# Minibinder mutations at an interface with nitrate reductase

The target was nitrate reductase from *Diacronema lutheri*.

Target sequence: MIQLGKANGAARAELARVRDAVEAKLPASGEWADVAVMVNQIECKEPGCAPIETVISLLVIGAPRKAKVFKPVAEVTEADVDAVVLELLRIGAPAS

Starting binder sequence: MKKLSKKEKIEHYRQLIIEVLKDIKSDKKKYEFDADGFANFLKKFAKKFPKEFKEILAELLEKAKKIGREEIYEVIKEVAKEA

A model of the two together, with the target as the first chain:
Amino acid sequence: MIQLGKANGAARAELARVRDAVEAKLPASGEWADVAVMVNQIECKEPGCAPIETVISLLVIGAPRKAKVFKPVAEVTEADVDAVVLELLRIGAPAS
Amino acid sequence: MKKLSKKEKIEHYRQLIIEVLKDIKSDKKKYEFDADGFANFLKKFAKKFPKEFKEILAELLEKAKKIGREEIYEVIKEVAKEA
Repeated sequence: MIQLGKANGAARAELARVRDAVEAKLPASGEWADVAVMVNQIECKEPGCAPIETVISLLVIGAPRKAKVFKPVAEVTEADVDAVVLELLRIGAPAS
Repeated sequence: MKKLSKKEKIEHYRQLIIEVLKDIKSDKKKYEFDADGFANFLKKFAKKFPKEFKEILAELLEKAKKIGREEIYEVIKEVAKEA
């Protein structure tokens, strides 16, 4: 009997929740159609840093991008996602 | 950002995989890795460039074994079955 993923189910669900929310706010066509989104929770060891942070990555071929939310993934809100998406799209948003 | 050739796109896929795996090696300290998101990325690579994905598959599996996180190894195996 294989017992995969049972111990990490709650964390996995929170990563998926945030990933899905980011994906829903990305343009569905053009250069964004092939973008993969990753949402990782990492420990920040730097002085003055929050102990746990969420890193949201757009795996854009030729121009990868990251943005951080300085809280655990379980605490990331829709407002946090809105702000992250705006930041991530800013780099790749030409005038037209 | 300029338009990328097929060969440049393949190289960028390889580079992004390396960068993702590099972050995992720094994850000895409470790192929740998005294996499903990584699998989604690998599926895009394998679908667009199946030959080139298969050429690096053995290397990817070896790197995943050295990292010691089963979820990474398993998602690579699952993507490879579909390629």

All structures and outcomes were computational predictions, not laboratory measurements.

## The first helix and central loop

The first candidate was Leu16Met + Phe33Tyr + Asp34Glu. Binder Leu16, in the first helix, lay against target Leu59, Ile61 and Pro64, and loop residue Phe33 against target Met38. Binder Asp34 formed a salt bridge with target Arg19 and hydrogen bonds with Val39 and Asn40. This form was predicted to grip far less tightly than the starting design, which remained the reference. Met16 traded target Pro64 for Val60, while Tyr33 and Glu34 only grazed the surface, suggesting that the enlarged loop residues fitted poorly.

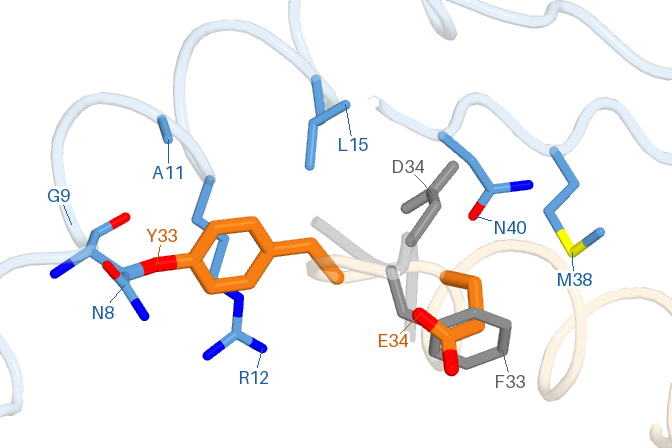
Asp34Glu and Phe33Tyr near target Leu15, Met38 and Asn40, with old side chains gray, new ones orange and target residues blue. In every panel, a dashed line is a polar contact in that particular model; some don't hold up in repeat predictions, and the text doesn't count them.

Val20Phe replaced a first-helix residue touching target Met38 and Leu59. It was expected to lower affinity and was dropped. Phe20 kept only Met38, so the ring may have been too bulky to settle against both.

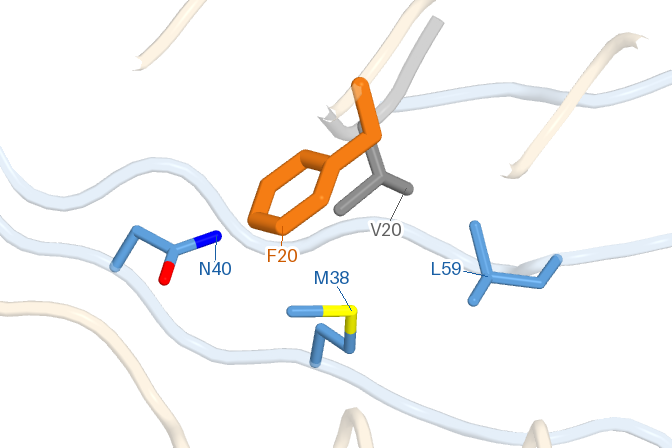
Val20Phe beside target Met38, Asn40 and Leu59.

Leu16Phe + Val20Gly changed both helix residues resting on target Leu59. As a result, predicted affinity decreased, and the reference stood. Phe16 lost target Ile61 and Gly20 scarcely reached Met38. Glycine probably left a gap that the larger ring could not fill.

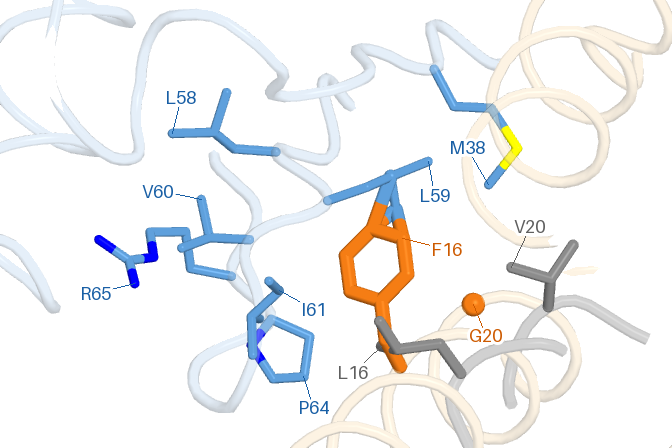
Leu16Phe and Val20Gly with target Met38, Leu59, Ile61 and Pro64.

Leu16Ile altered only the side chain facing target Leu59, Ile61 and Pro64. Computed affinity improved, making this the reference. Ile16 kept the same partners, and binder Lys30 gained a salt bridge to target Glu43. Branching nearer the backbone may have suited this hydrophobic patch.

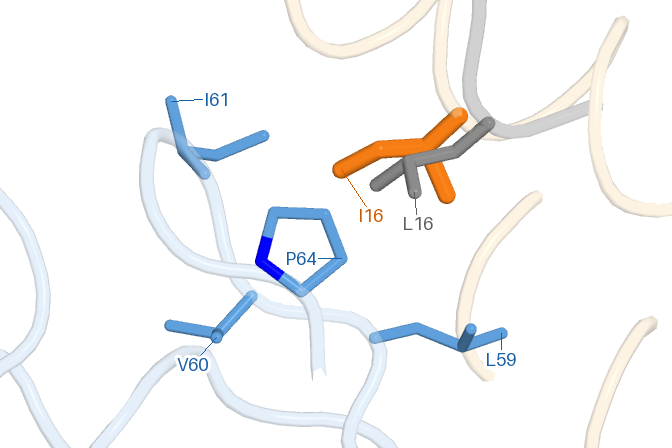
Leu16Ile against target Leu59, Ile61 and Pro64.

Asp34Ala + Lys44Arg changed the binder's partner for target Arg19 and a second-helix lysine touching target Asp34 and Ala36. Modelled binding was severely impaired, and the pair was discarded. The binder could not be placed reliably, so loss of the loop's carboxylate remained only a plausible cause.

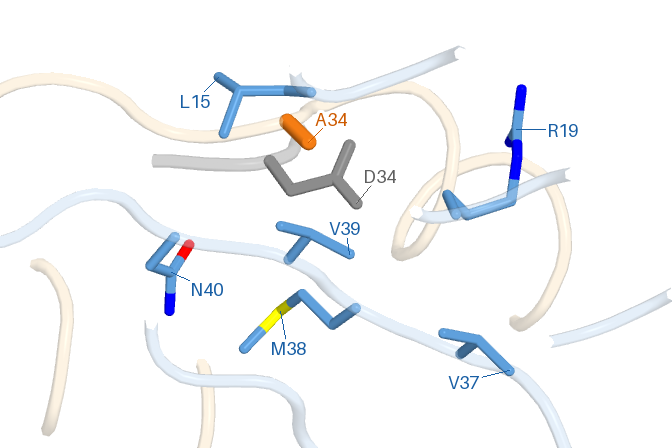
Asp34Ala near target Arg19, Val39 and Asn40.

## The strand and peripheral positions

In Glu32Val + Lys44Leu, the original strand glutamate shared a backbone hydrogen bond with target Gln41, and the lysine touched target Asp34 and Ala36. Predicted binding improved, and the candidate became the reference. Val32 kept the hydrogen bond and reached target Leu15, Leu44 stayed on target Asp34, and binder Lys28 gained a backbone bond to target Lys45. Added nonpolar contact and longer strand pairing may have helped, but neither mutation was tested alone.

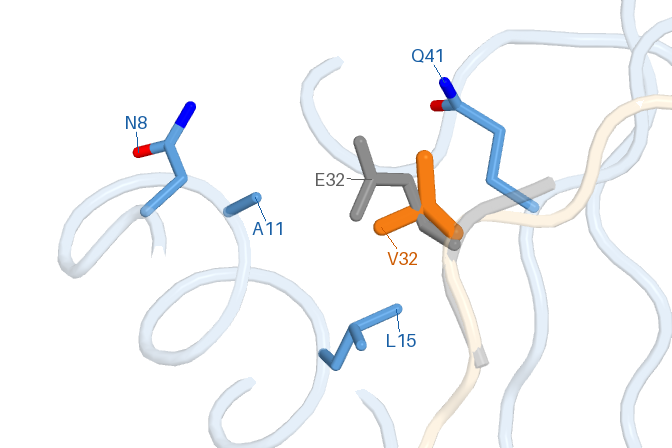
Glu32Val beside target Ala11, Leu15 and Gln41.

Lys2Pro + Lys43Arg replaced an N-terminal lysine that brushed target Ala95 and Ser96 and a second-helix lysine with no stable contact. This form was predicted to grip more tightly and was carried forward. Pro2 grazed target Ser96, Arg43 found no partner, and binder Leu44 gained target Val35. These small changes did not clearly explain the gain.

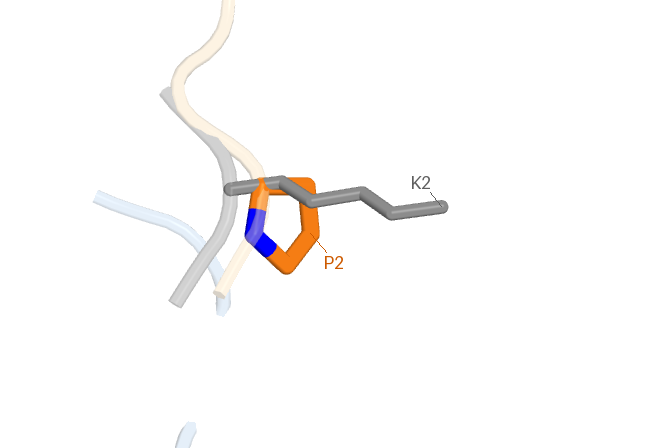
Lys2Pro, with no target residue near enough to draw.

Lys28Tyr + Val32Leu altered a loop lysine bonded to target Lys45 and Glu46 and the valine paired with target Gln41. It was expected to leave affinity about level and was not adopted. Tyr28 disengaged, whereas Leu32 kept the backbone bond and touched target Ala11 and Leu15, possibly offsetting the loss.

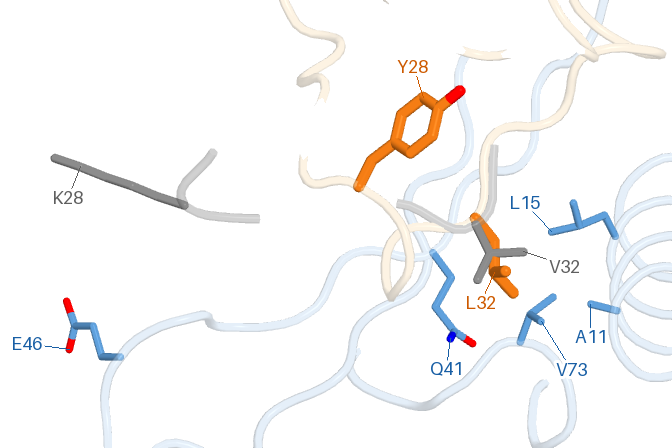
Val32Leu and Lys28Tyr with target Ala11, Leu15, Gln41 and Glu46.

## The junction of strand and loop

Asp34Ser + Glu74Leu changed the aspartate bridging to target Arg19 and a fourth-helix residue without a steady partner. Computed affinity fell sharply, and the reference stood. Ser34 made only glancing contacts, Leu74 brushed target Gln3, and binder Asp36 took up Arg19. A short, neutral serine probably could not sustain the original polar network.

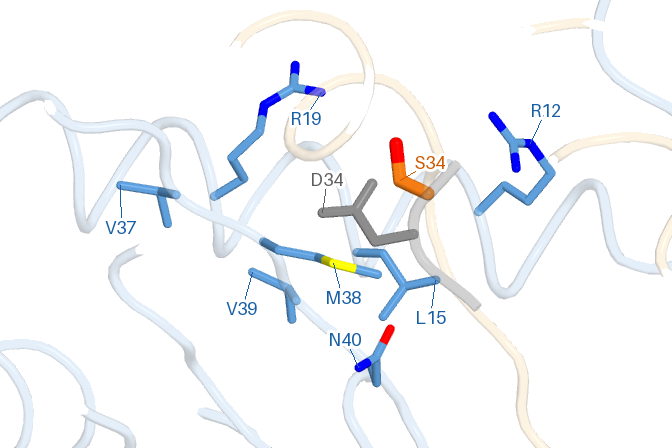
Asp34Ser near target Arg19, Met38 and Val39.

Glu8Gln + Val32Asn + Ala83Val combined two positions outside the interface with the strand residue facing target Gln41. Predicted affinity showed little departure from the reference, which was retained. Asn32 preserved the backbone bond, suggesting that pairing mattered more here than a hydrophobic side chain.

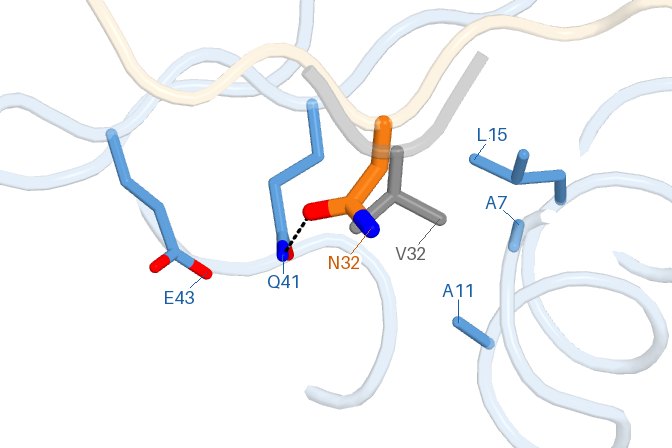
Val32Asn beside target Ala11, Leu15 and Gln41.

Lys30Phe replaced a strand residue whose backbone paired with target Glu43. Modelled binding was essentially unaltered, and the mutation was not kept. Phe30 only skimmed the target, and binder Lys28 lost its bond to target Lys45. The contacts did not explain why these losses were tolerated.

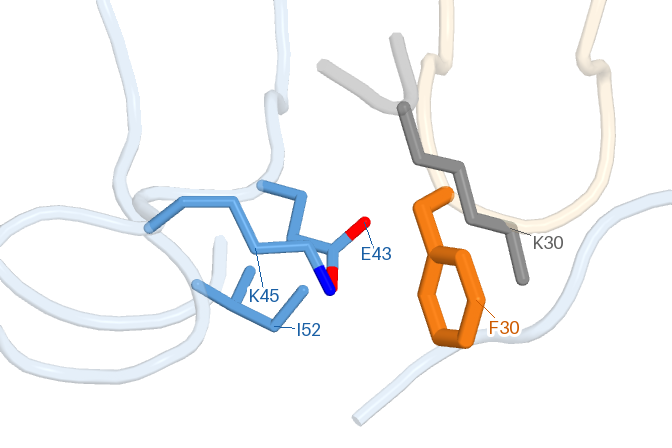
Lys30Phe near target Glu43, Lys45 and Ile52.

Asp34Asn + Leu44Ala + Glu78Lys changed the partner of target Arg19, the leucine on target Asp34 and Val35, and a fourth-helix residue outside the interface. Predicted binding was greatly weakened, and none was kept. Asn34 hydrogen-bonded to target Arg19 and the Arg12 backbone but left Val39 and Asn40, while Ala44 lost contact. Both the missing charge and the reduced packing may have contributed.

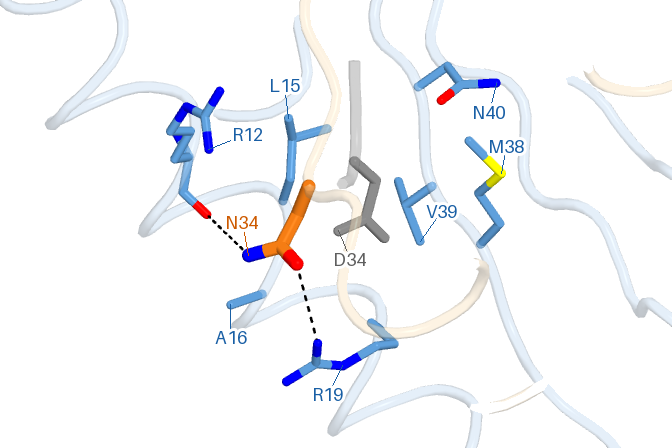
Asp34Asn among target Arg12, Leu15, Arg19 and Val39.

Phe33Ile + Asp34Tyr + Glu74Val replaced both loop residues on target Met38, plus the unengaged fourth-helix glutamate. This form was predicted to grip far less tightly and was discarded. The binder shifted, leaving Ile33 on target Leu15, Tyr34 on Asn40 and Val74 just reaching Leu4. A bulky, neutral ring was probably a poor substitute for the carboxylate.

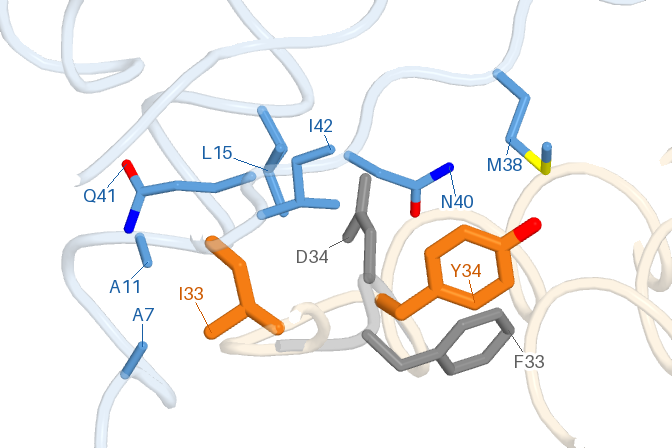
Asp34Tyr and Phe33Ile near target Leu15, Met38 and Asn40, with the old binder superimposed on the new pose.

## The helical faces and flanking segments

Tyr13Phe + Phe38Tyr changed a first-helix ring on target Ile61 and a second-helix ring grazing target Met38. The pair was expected to leave affinity intact and was not adopted. Both contacts persisted, suggesting that a hydroxyl mattered little at either site.

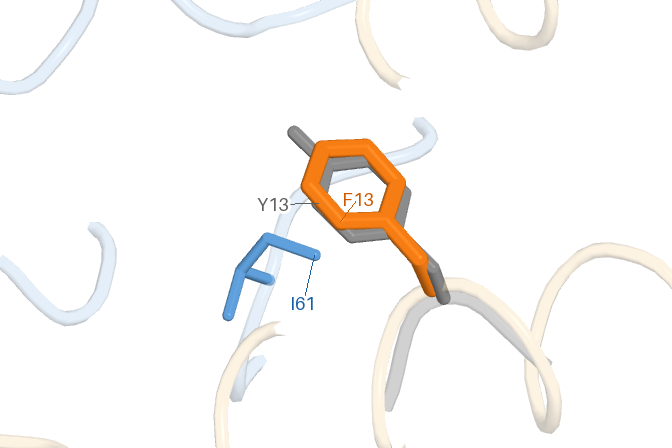
Tyr13Phe against target Ile61.

Tyr13Phe + Lys30Arg altered the same ring on target Ile61 and the strand residue paired with target Glu43. Predicted affinity held, and the reference was unchanged. Phe13 kept its contact, while Arg30 added a salt bridge to Glu43 and touched target Lys45. Competition from water may have limited the value of that bridge.

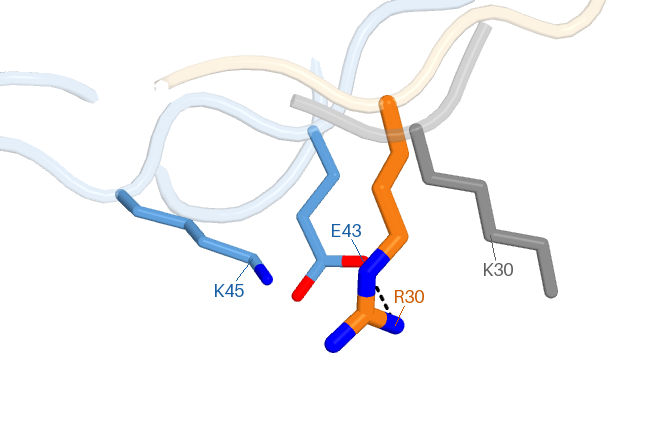
Lys30Arg beside target Glu43 and Lys45.

In Met1Ser + Lys48Ser + Glu78Leu, only second-helix Lys48 had made a steady contact, a salt bridge to target Asp34. Computed affinity improved, and all three were adopted. The Ser1 backbone bonded to target Ser96, while Ser48 and Leu78 had no stable partners. Binder Phe38, Phe41 and Leu44 gained contacts with target Met38, Ile61 and Ala36, respectively. Closer seating of the second helix may have outweighed the lost bridge, although no single mutation could be credited.

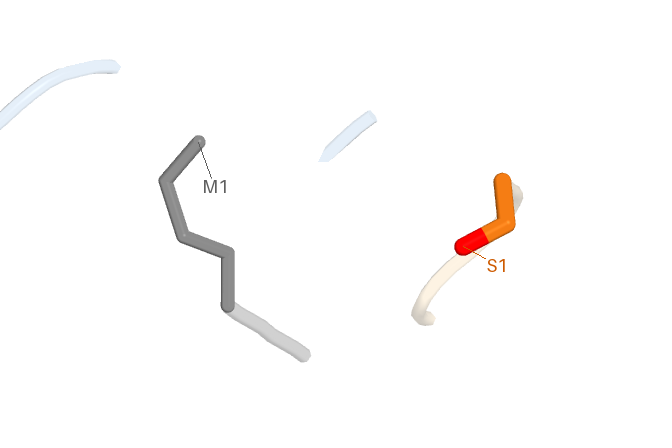
Met1Ser, with the old binder superimposed on the new pose and no target residue near enough to draw.

Asp27Gln + Asp34Asn changed a loop residue brushing target Lys45 and the aspartate bridging to target Arg19. Modelled binding was severely impaired, and the reference stood. Gln27 reached target Ile42 and the Glu43 backbone, but Asn34 made only a backbone bond to target Val39. Since asparagine resembles aspartate in size, the lost charge was a likely cause.

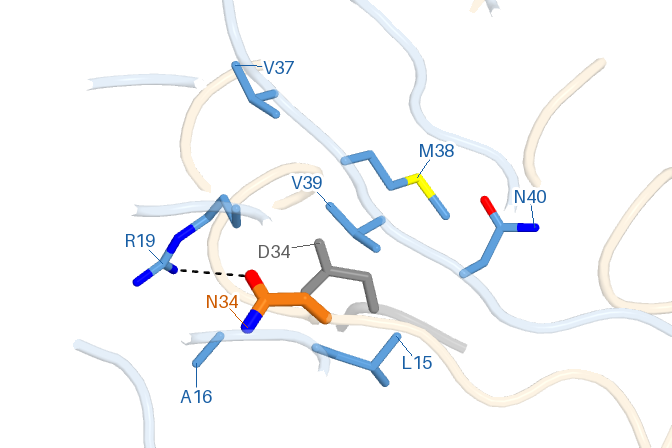
Asp34Asn near target Arg19, Val39 and Asn40.

## The whole interface

The best design carried Met1Ser + Lys2Pro + Leu16Ile + Glu32Val + Lys43Arg + Lys44Leu + Lys48Ser + Glu78Leu. It was predicted to bind far better than the start, with a confidently modelled interface.

Final binder sequence: SPKLSKKEKIEHYRQIIIEVLKDIKSDKKKYVFDADGFANFLRLFAKSFPKEFKEILAELLEKAKKIGREEIYEVIKLVAKEA

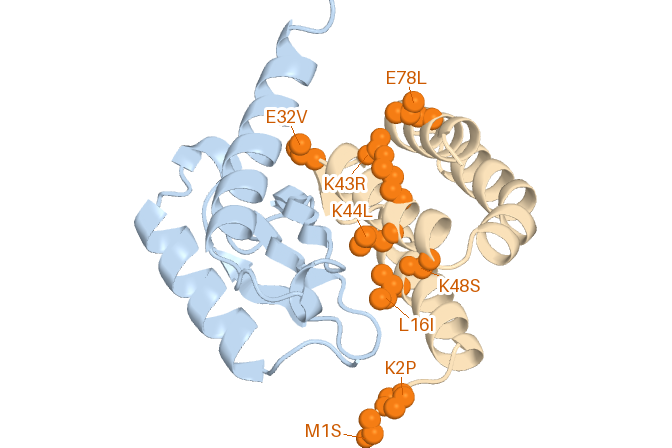
The final complex, with the target pale blue, the binder pale orange and side chains differing from the start as orange spheres.

The predictions most consistently favored aspartate at binder position 34, where it engaged target Arg19, Val39 and Asn40. Every candidate replacing it fared far worse, although each also carried other mutations.

Against the target's hydrophobic Met38, Leu59, Ile61 and Pro64, they favored branched aliphatic side chains at binder Ile16 and Val20, supported by aromatic rings at 13, 33, 38 and 41. Binder Leu44 extended this packing to target Val35 and Ala36. The binder strand paired with target Gln41 and Glu43 through its backbone and tolerated varied side chains at 30 and 32.

The predictions argued against lengthening or neutralizing binder Asp34, and against designs that put phenylalanine at 16 or 20 or removed the side chain at 20.